Scientist: A tryptophan sits midway along a strand of our target, a DUF835 domain-containing protein from Methanomicrobiales, and a 71-residue minibinder lays its own first strand alongside.

The target sequence is: MTVRLWCWPGVTFELGQLKVLVAPPERMAALLELPEIVNFHTRYLHHGRSEVLFRVPPIRSEHFEPMTCATLEELMAAVRSSFHTVLMVEWSPALAAGLEVEERGRRMARLTAALKRRADSSIVIVFAPAMDEALRQVSAGADQTVWLVPRPAEPRPTVTVAARAKAQRTLTEA

The starting binder is: MLSEEEIREQIEEGLDYIDENRPDALDYIFVKNPNGTATLNVGDDETEEIEADADLFFKVMEEVVAERARQ

Predicted complex (target, then binder):
Amino acid sequence: MTVRLWCWPGVTFELGQLKVLVAPPERMAALLELPEIVNFHTRYLHHGRSEVLFRVPPIRSEHFEPMTCATLEELMAAVRSSFHTVLMVEWSPALAAGLEVEERGRRMARLTAALKRRADSSIVIVFAPAMDEALRQVSAGADQTVWLVPRPAEPRPTVTVAARAKAQRTLTEA
Amino acid sequence: MLSEEEIREQIEEGLDYIDENRPDALDYIFVKNPNGTATLNVGDDETEEIEADADLFFKVMEEVVAERARQ
Repeated sequence: MTVRLWCWPGVTFELGQLKVLVAPPERMAALLELPEIVNFHTRYLHHGRSEVLFRVPPIRSEHFEPMTCATLEELMAAVRSSFHTVLMVEWSPALAAGLEVEERGRRMARLTAALKRRADSSIVIVFAPAMDEALRQVSAGADQTVWLVPRPAEPRPTVTVAARAKAQRTLTEA
Repeated sequence: MLSEEEIREQIEEGLDYIDENRPDALDYIFVKNPNGTATLNVGDDETEEIEADADLFFKVMEEVVAERARQ
């Protein structure tokens, strides 16, 4: 049996992987609605007031442990102490605010290493509504980075047959 | 490697394909893989890997999506 989370076509989160998810908070809330979040032990780390937790009904389970981290050091300690099947980190640029570029680089490298080590035995997801320079360091060490970009409510009209045929040829010609 | 214009063409065609064949999809889904390549998910478990620098790919992708949102 494979332990994994699946919420969007072609996107899975599996044991042994560190993945970064860039998506609007309402899309991230969909992960928290998966039954796996309470069927497994899940630690959810966030800075300050979460942008995601308020979008779902309160999760009332001993298997779900939300924690607030005020600093990168608190975040890193919470990552290192985690033995949860699922570790979710709601990234905030505030965690890296005020750090000079070189110190930010060193701290983000240590965090990325801790996340990768945790991923050896956990599903590890770091997500944010937008990519920033600090998060790019995590992304560079991750197994994948996924962007969910909402489609416009009214997509442009296209010529159906020609557009489909061209897209298939173009996407498969390499 | 594909040029910026070639990347734009492939992204535009892929998004048109999704809009036409997956009108119920809520999101475009883009993936950066550990080998630095980029993919566009065009269906359930169906992806197109594009031989392009991932950073350039995502720069162009953001431009294309922003342009389409203004319609």

Colleague: Every structure and effect here comes from a prediction model, with no binding measurements behind it. Each mutant is compared with the parent sequence, meaning the best binder so far.

Scientist: The binder's loop residue L26 makes a backbone-to-backbone hydrogen bond with target R151. Does L26P help, hurt, or make no difference?

Colleague: It is predicted to be neutral, so the parent sequence stays. Proline keeps that bond, which presumably has little need of the leucine side chain.

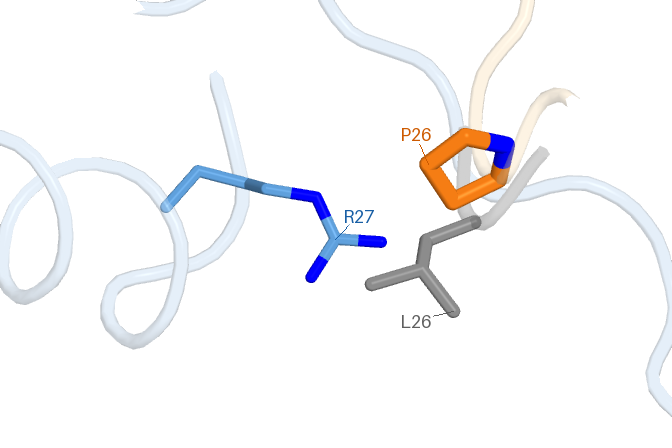
L26P near target R27, with the old side chain gray, the new one orange and the target's residues blue. Only one of the repeated predictions is pictured each time, with dashes for its possible hydrogen bonds; some don't hold up in repeat predictions, and the text doesn't count them.

Scientist: E13, in the first helix, has no steady target contact. Y28, in the first strand, pairs with the backbone of target V149 and rests against target R151. What does E13K/Y28H do to binding strength?

Colleague: Predicted strength decreases, and both swaps are dropped. Histidine keeps those contacts and even adds a hydrogen bond to target R151. Tyrosine's larger ring may support the arginine better, but the charge reversal at position 13 could also matter.

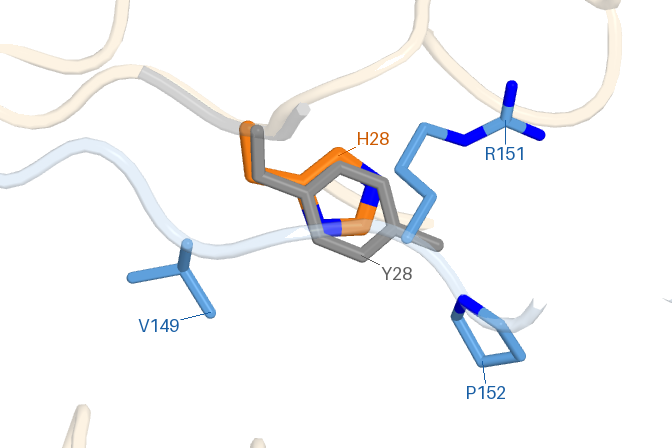
Y28H with target V149, R151 and P152.

Scientist: The binder's strand residue D27 forms a salt bridge with target R27 and lies against target L148 and V149, while its terminal Q71 has no lasting contact. Is D27R/Q71N likely to be stickier?

Colleague: No, it is predicted to be far less sticky and is discarded. The model cannot place this binder with confidence, so its contacts are unknown. Repulsion between the new arginine and target R27 is a plausible cause, though neither swap is tested alone.

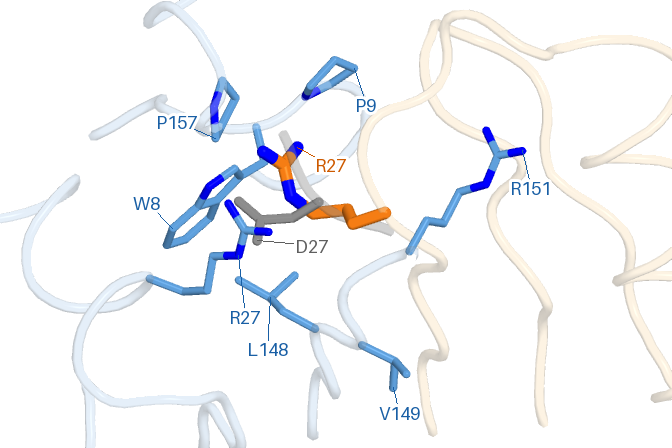
D27R with target residues including R27, L148, V149 and R151.

Scientist: I18, in the first helix, grazes target R151, and M61, in the second, grazes target W147 and V149. Should I18V/M61L be avoided?

Colleague: Not necessarily; it is modelled as neutral, though it isn't kept. V18 still brushes the arginine, and L61 has no steady contact. Packing against target V149 passes from binder F30 to Y28, perhaps an even trade.

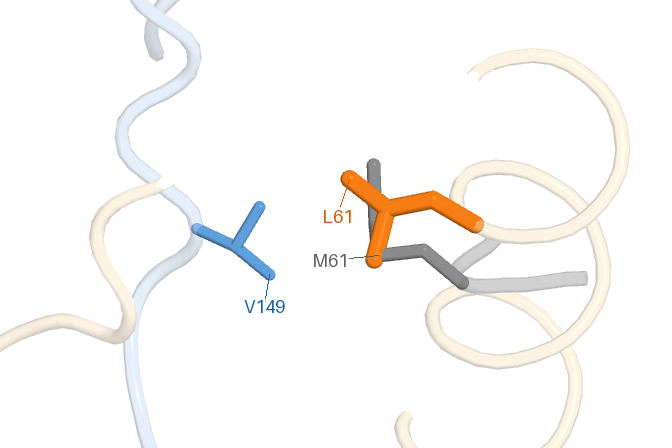
M61L with target V149.

Scientist: Neither D45, in a binder loop, nor Q71 holds a contact with the target. Does D45N/Q71F retain less affinity than the parent sequence?

Colleague: No, its computed affinity is about the same, so the parent sequence stands. F71 only skims target E154, and binder E62 now meets target W147. Apparently neither contact adds much.

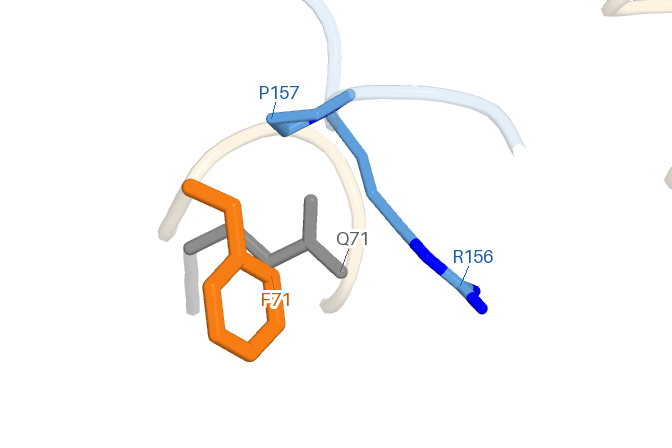
Q71F with target R156 and P157.

Scientist: Back to binder D27 and its salt bridge with target R27. How does predicted affinity change with D27E?

Colleague: It holds steady, and aspartate stays. Glutamate still lies against target L148 and V149 but loses its contact with target R27. The salt bridge itself therefore seems dispensable, which suggests that D27R/Q71N suffers from something beyond its loss, such as the added positive charge.

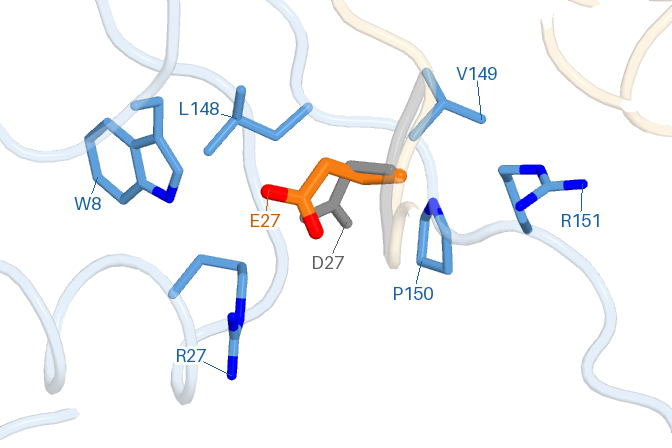
D27E, with the old binder laid onto the new pose, near target R27, L148 and V149.

Scientist: Rate D45E, at that loop position with no regular target partner: helps, hurts, or neutral?

Colleague: Neutral in the prediction, and not carried forward. Glutamate finds no partner either, so the same charge on a longer side chain probably changes little.

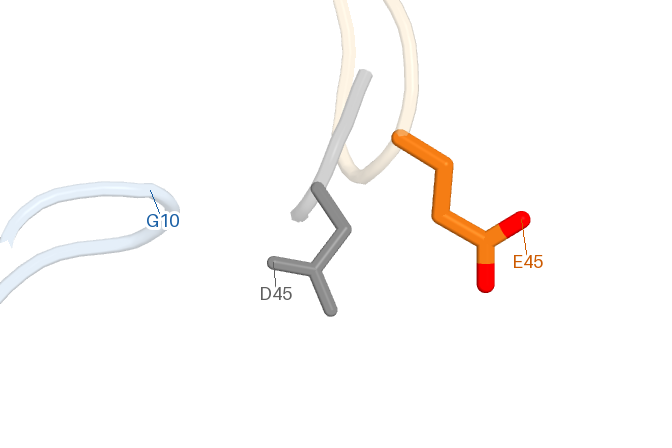
D45E with target G10.

Scientist: V31, in the binder's first strand, sits against target Q144. What is the impact of V31A on binding strength?

Colleague: Predicted strength increases, and V31A joins the parent sequence. Alanine still touches target Q144. Elsewhere, binder Y28 gains packing with target V149, and binder E62 forms a salt bridge with target R136. Valine usually suits strands better, but here a smaller side chain may let the two proteins settle together more comfortably.

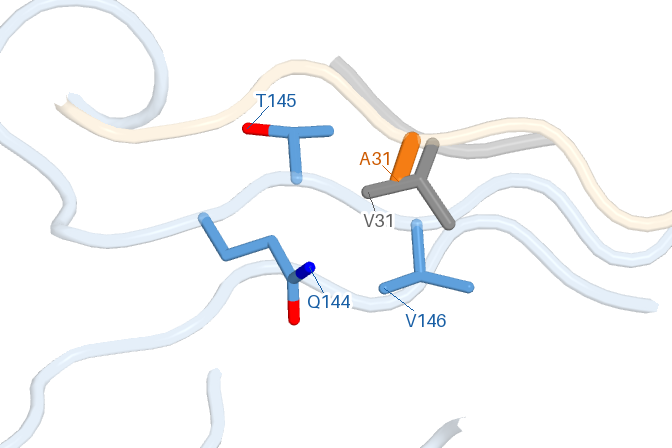
V31A with target Q144, T145 and V146.

Scientist: P34, in the loop after that strand, leans on target D143. A54, in the second helix, has no steady contact. Is P34S/A54F likely to make the binder stickier?

Colleague: Yes, it is predicted to be far stickier, and both swaps enter the parent sequence. S34 keeps the packing and adds a backbone hydrogen bond with target D143, plausibly because serine has the amide hydrogen that proline lacks. F54 reaches target W147, offering an aromatic partner for its broad ring. Binder L26 and A31 also gain contacts with target R27 and V146, respectively. Meanwhile, the recent Y28 and E62 gains disappear, as does binder M61's contact with the tryptophan. Either swap, or both, could account for the improvement.

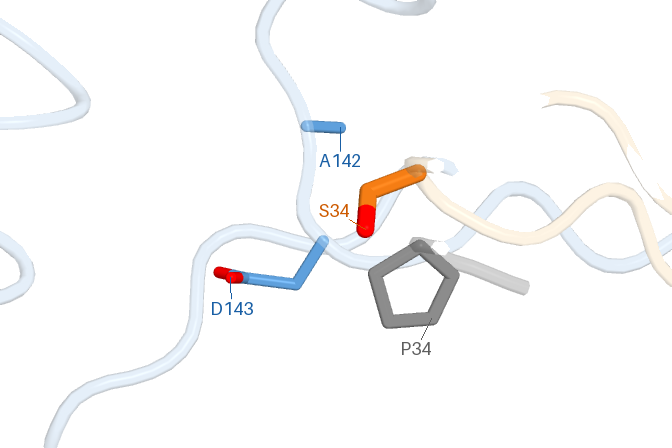
P34S with target A142 and D143.

Scientist: That leaves E62, in the second helix, without a stable target partner. Should E62T be avoided?

Colleague: Not necessarily; predicted binding is about the same, and glutamate stays. Threonine has no partner either. Binder R22 gains a backbone hydrogen bond to target R151, and binder I29 meets target V11, apparently to little effect.

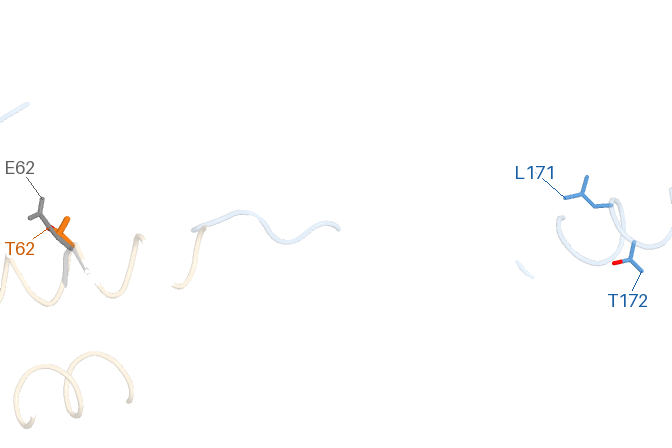
E62T with target L171 and T172.

Scientist: A69, late in the same helix, lightly touches target P152. Does A69S retain less affinity than the parent sequence?

Colleague: No, it is expected to retain about the same, and it isn't adopted. Serine's contact is just as faint, probably too peripheral to matter. The bond from binder R22 to target R151 appears here too.

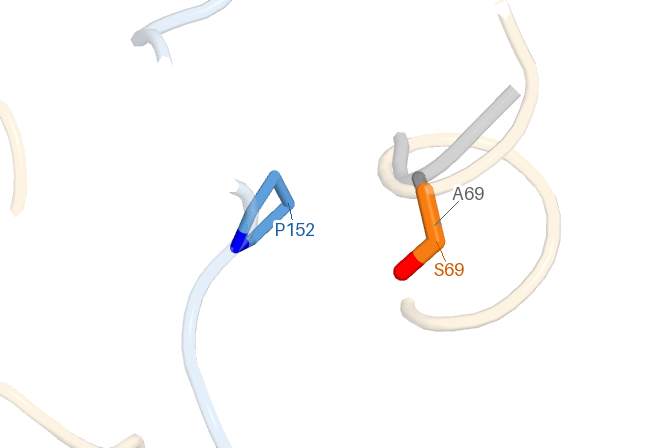
A69S, with the old binder laid onto the new pose, beside target P152.

Scientist: Binder L26 now rests on target R27 as well as bonding to target R151, and loop residue D44 skims target P9 and G10. Describe the change in predicted affinity with L26P/D44E.

Colleague: It holds steady, leaving the parent sequence unchanged. Proline gives up the packing but keeps the backbone bond, while E44 skims the same pair. Leucine's side chain again seems to contribute little.

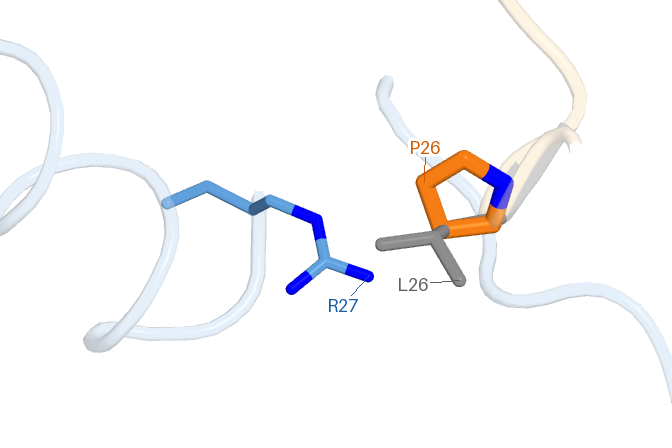
L26P with target R27.

Scientist: D19, in the first helix, forms a salt bridge with target R151. F30, in the first strand, pairs with the backbone of target W147 and nestles against both it and target V149. How do you rate D19Q/F30L?

Colleague: It hurts predicted binding greatly and is set aside. Q19 makes a hydrogen bond in place of the salt bridge, L30 keeps phenylalanine's partners, and binder R22 again bonds to target R151. The lost charge, the smaller nonaromatic side chain, or both could be responsible.

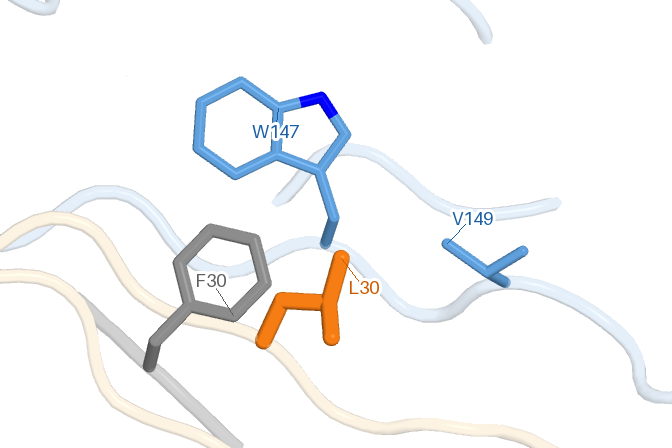
F30L with target W147 and V149.

Scientist: F30L/A66V combines that swap beside the target's tryptophan with one at A66, a second-helix residue with no steady contact. What is the impact on binding strength?

Colleague: Computed strength decreases sharply, so neither swap is kept. L30 retains its backbone bond and packing with target W147 but loses target V149, and V66 makes no lasting contact. F30L is shared by two large losses, making it the likeliest cause, although it is never tested alone. Leucine may fill this space less well than a flat ring.

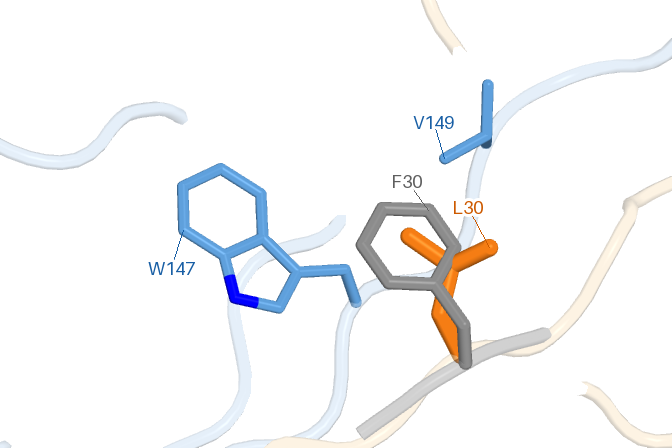
F30L beside target W147 and V149.

Scientist: Binder E62 still has no regular partner on the target. Is E62Y likely to be stickier?

Colleague: No, it is modelled as less sticky and is dropped. Tyrosine makes no steady contact either. Since threonine is tolerated here, losing the charge seems an insufficient reason, and the contacts don't explain the result.

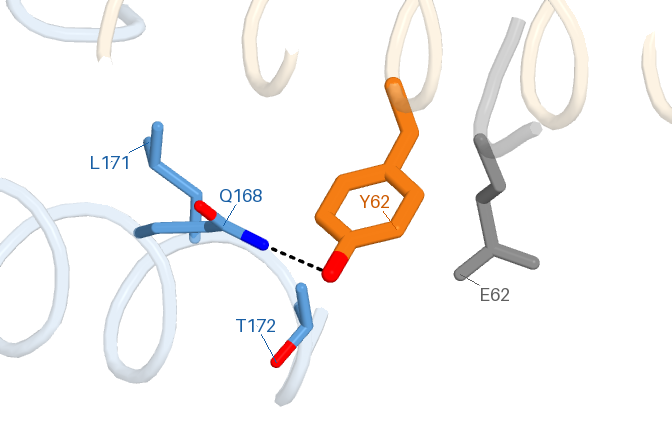
E62Y with target Q168, L171 and T172.

Scientist: N33, at the end of the binder's first strand, hydrogen-bonds to target Q144. Should N33Q be avoided?

Colleague: Not necessarily; it is predicted to be neutral, and asparagine stays. Glutamine keeps the bond and adds packing against target Q144, while binder I29 touches target V11. Either amide seems able to do the job.

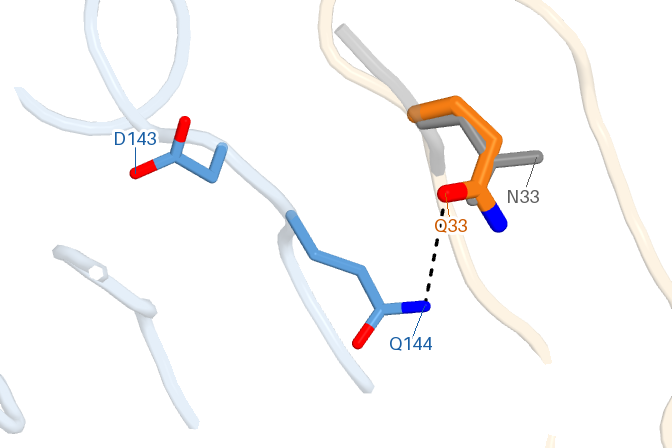
N33Q with target D143 and Q144.

Scientist: Which design comes out best overall?

Colleague: The one carrying V31A/P34S/A54F, which is predicted to bind far better than the starting binder and has a confidently modelled interface.

Its sequence is: MLSEEEIREQIEEGLDYIDENRPDALDYIFAKNSNGTATLNVGDDETEEIEADFDLFFKVMEEVVAERARQ

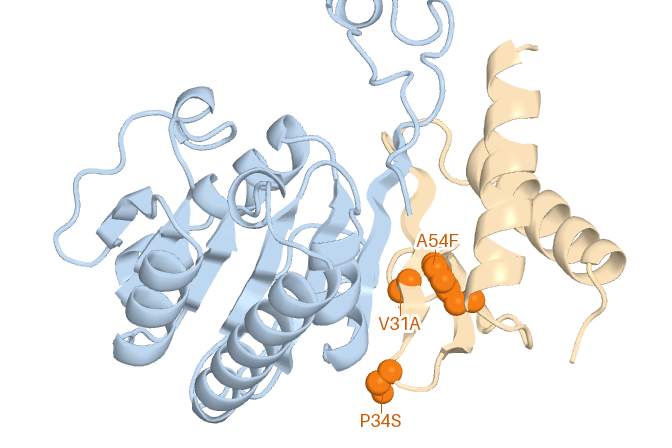
The whole final complex, with the target pale blue, the binder pale orange and side chains that differ from the start as orange spheres.

Scientist: So what does this target want from a binder?

Colleague: The predictions favor backbone pairing along the target's strand and its flanking loops, with binder positions 26, 28, 30, 32 and 34 bonding to target R151, V149, W147, T145 and D143, respectively. They favor aromatic rings around target W147, supplied by binder F30, F54 and F58, and a small alanine at 31. Serine at 34 and phenylalanine at 54 are supported as a pair, while the case for F58 rests on its contact alone.

The favored design also keeps an acidic D19 and an aromatic Y28 beside target R151, though neither is changed in isolation. Either acid serves at binder position 27, and either amide at 33. The predictions argue against tyrosine at 62 and, from paired swaps, against arginine at 27, leucine at 30 and possibly histidine at 28. Conservative swaps at the fringe of the interface bring no predicted gain.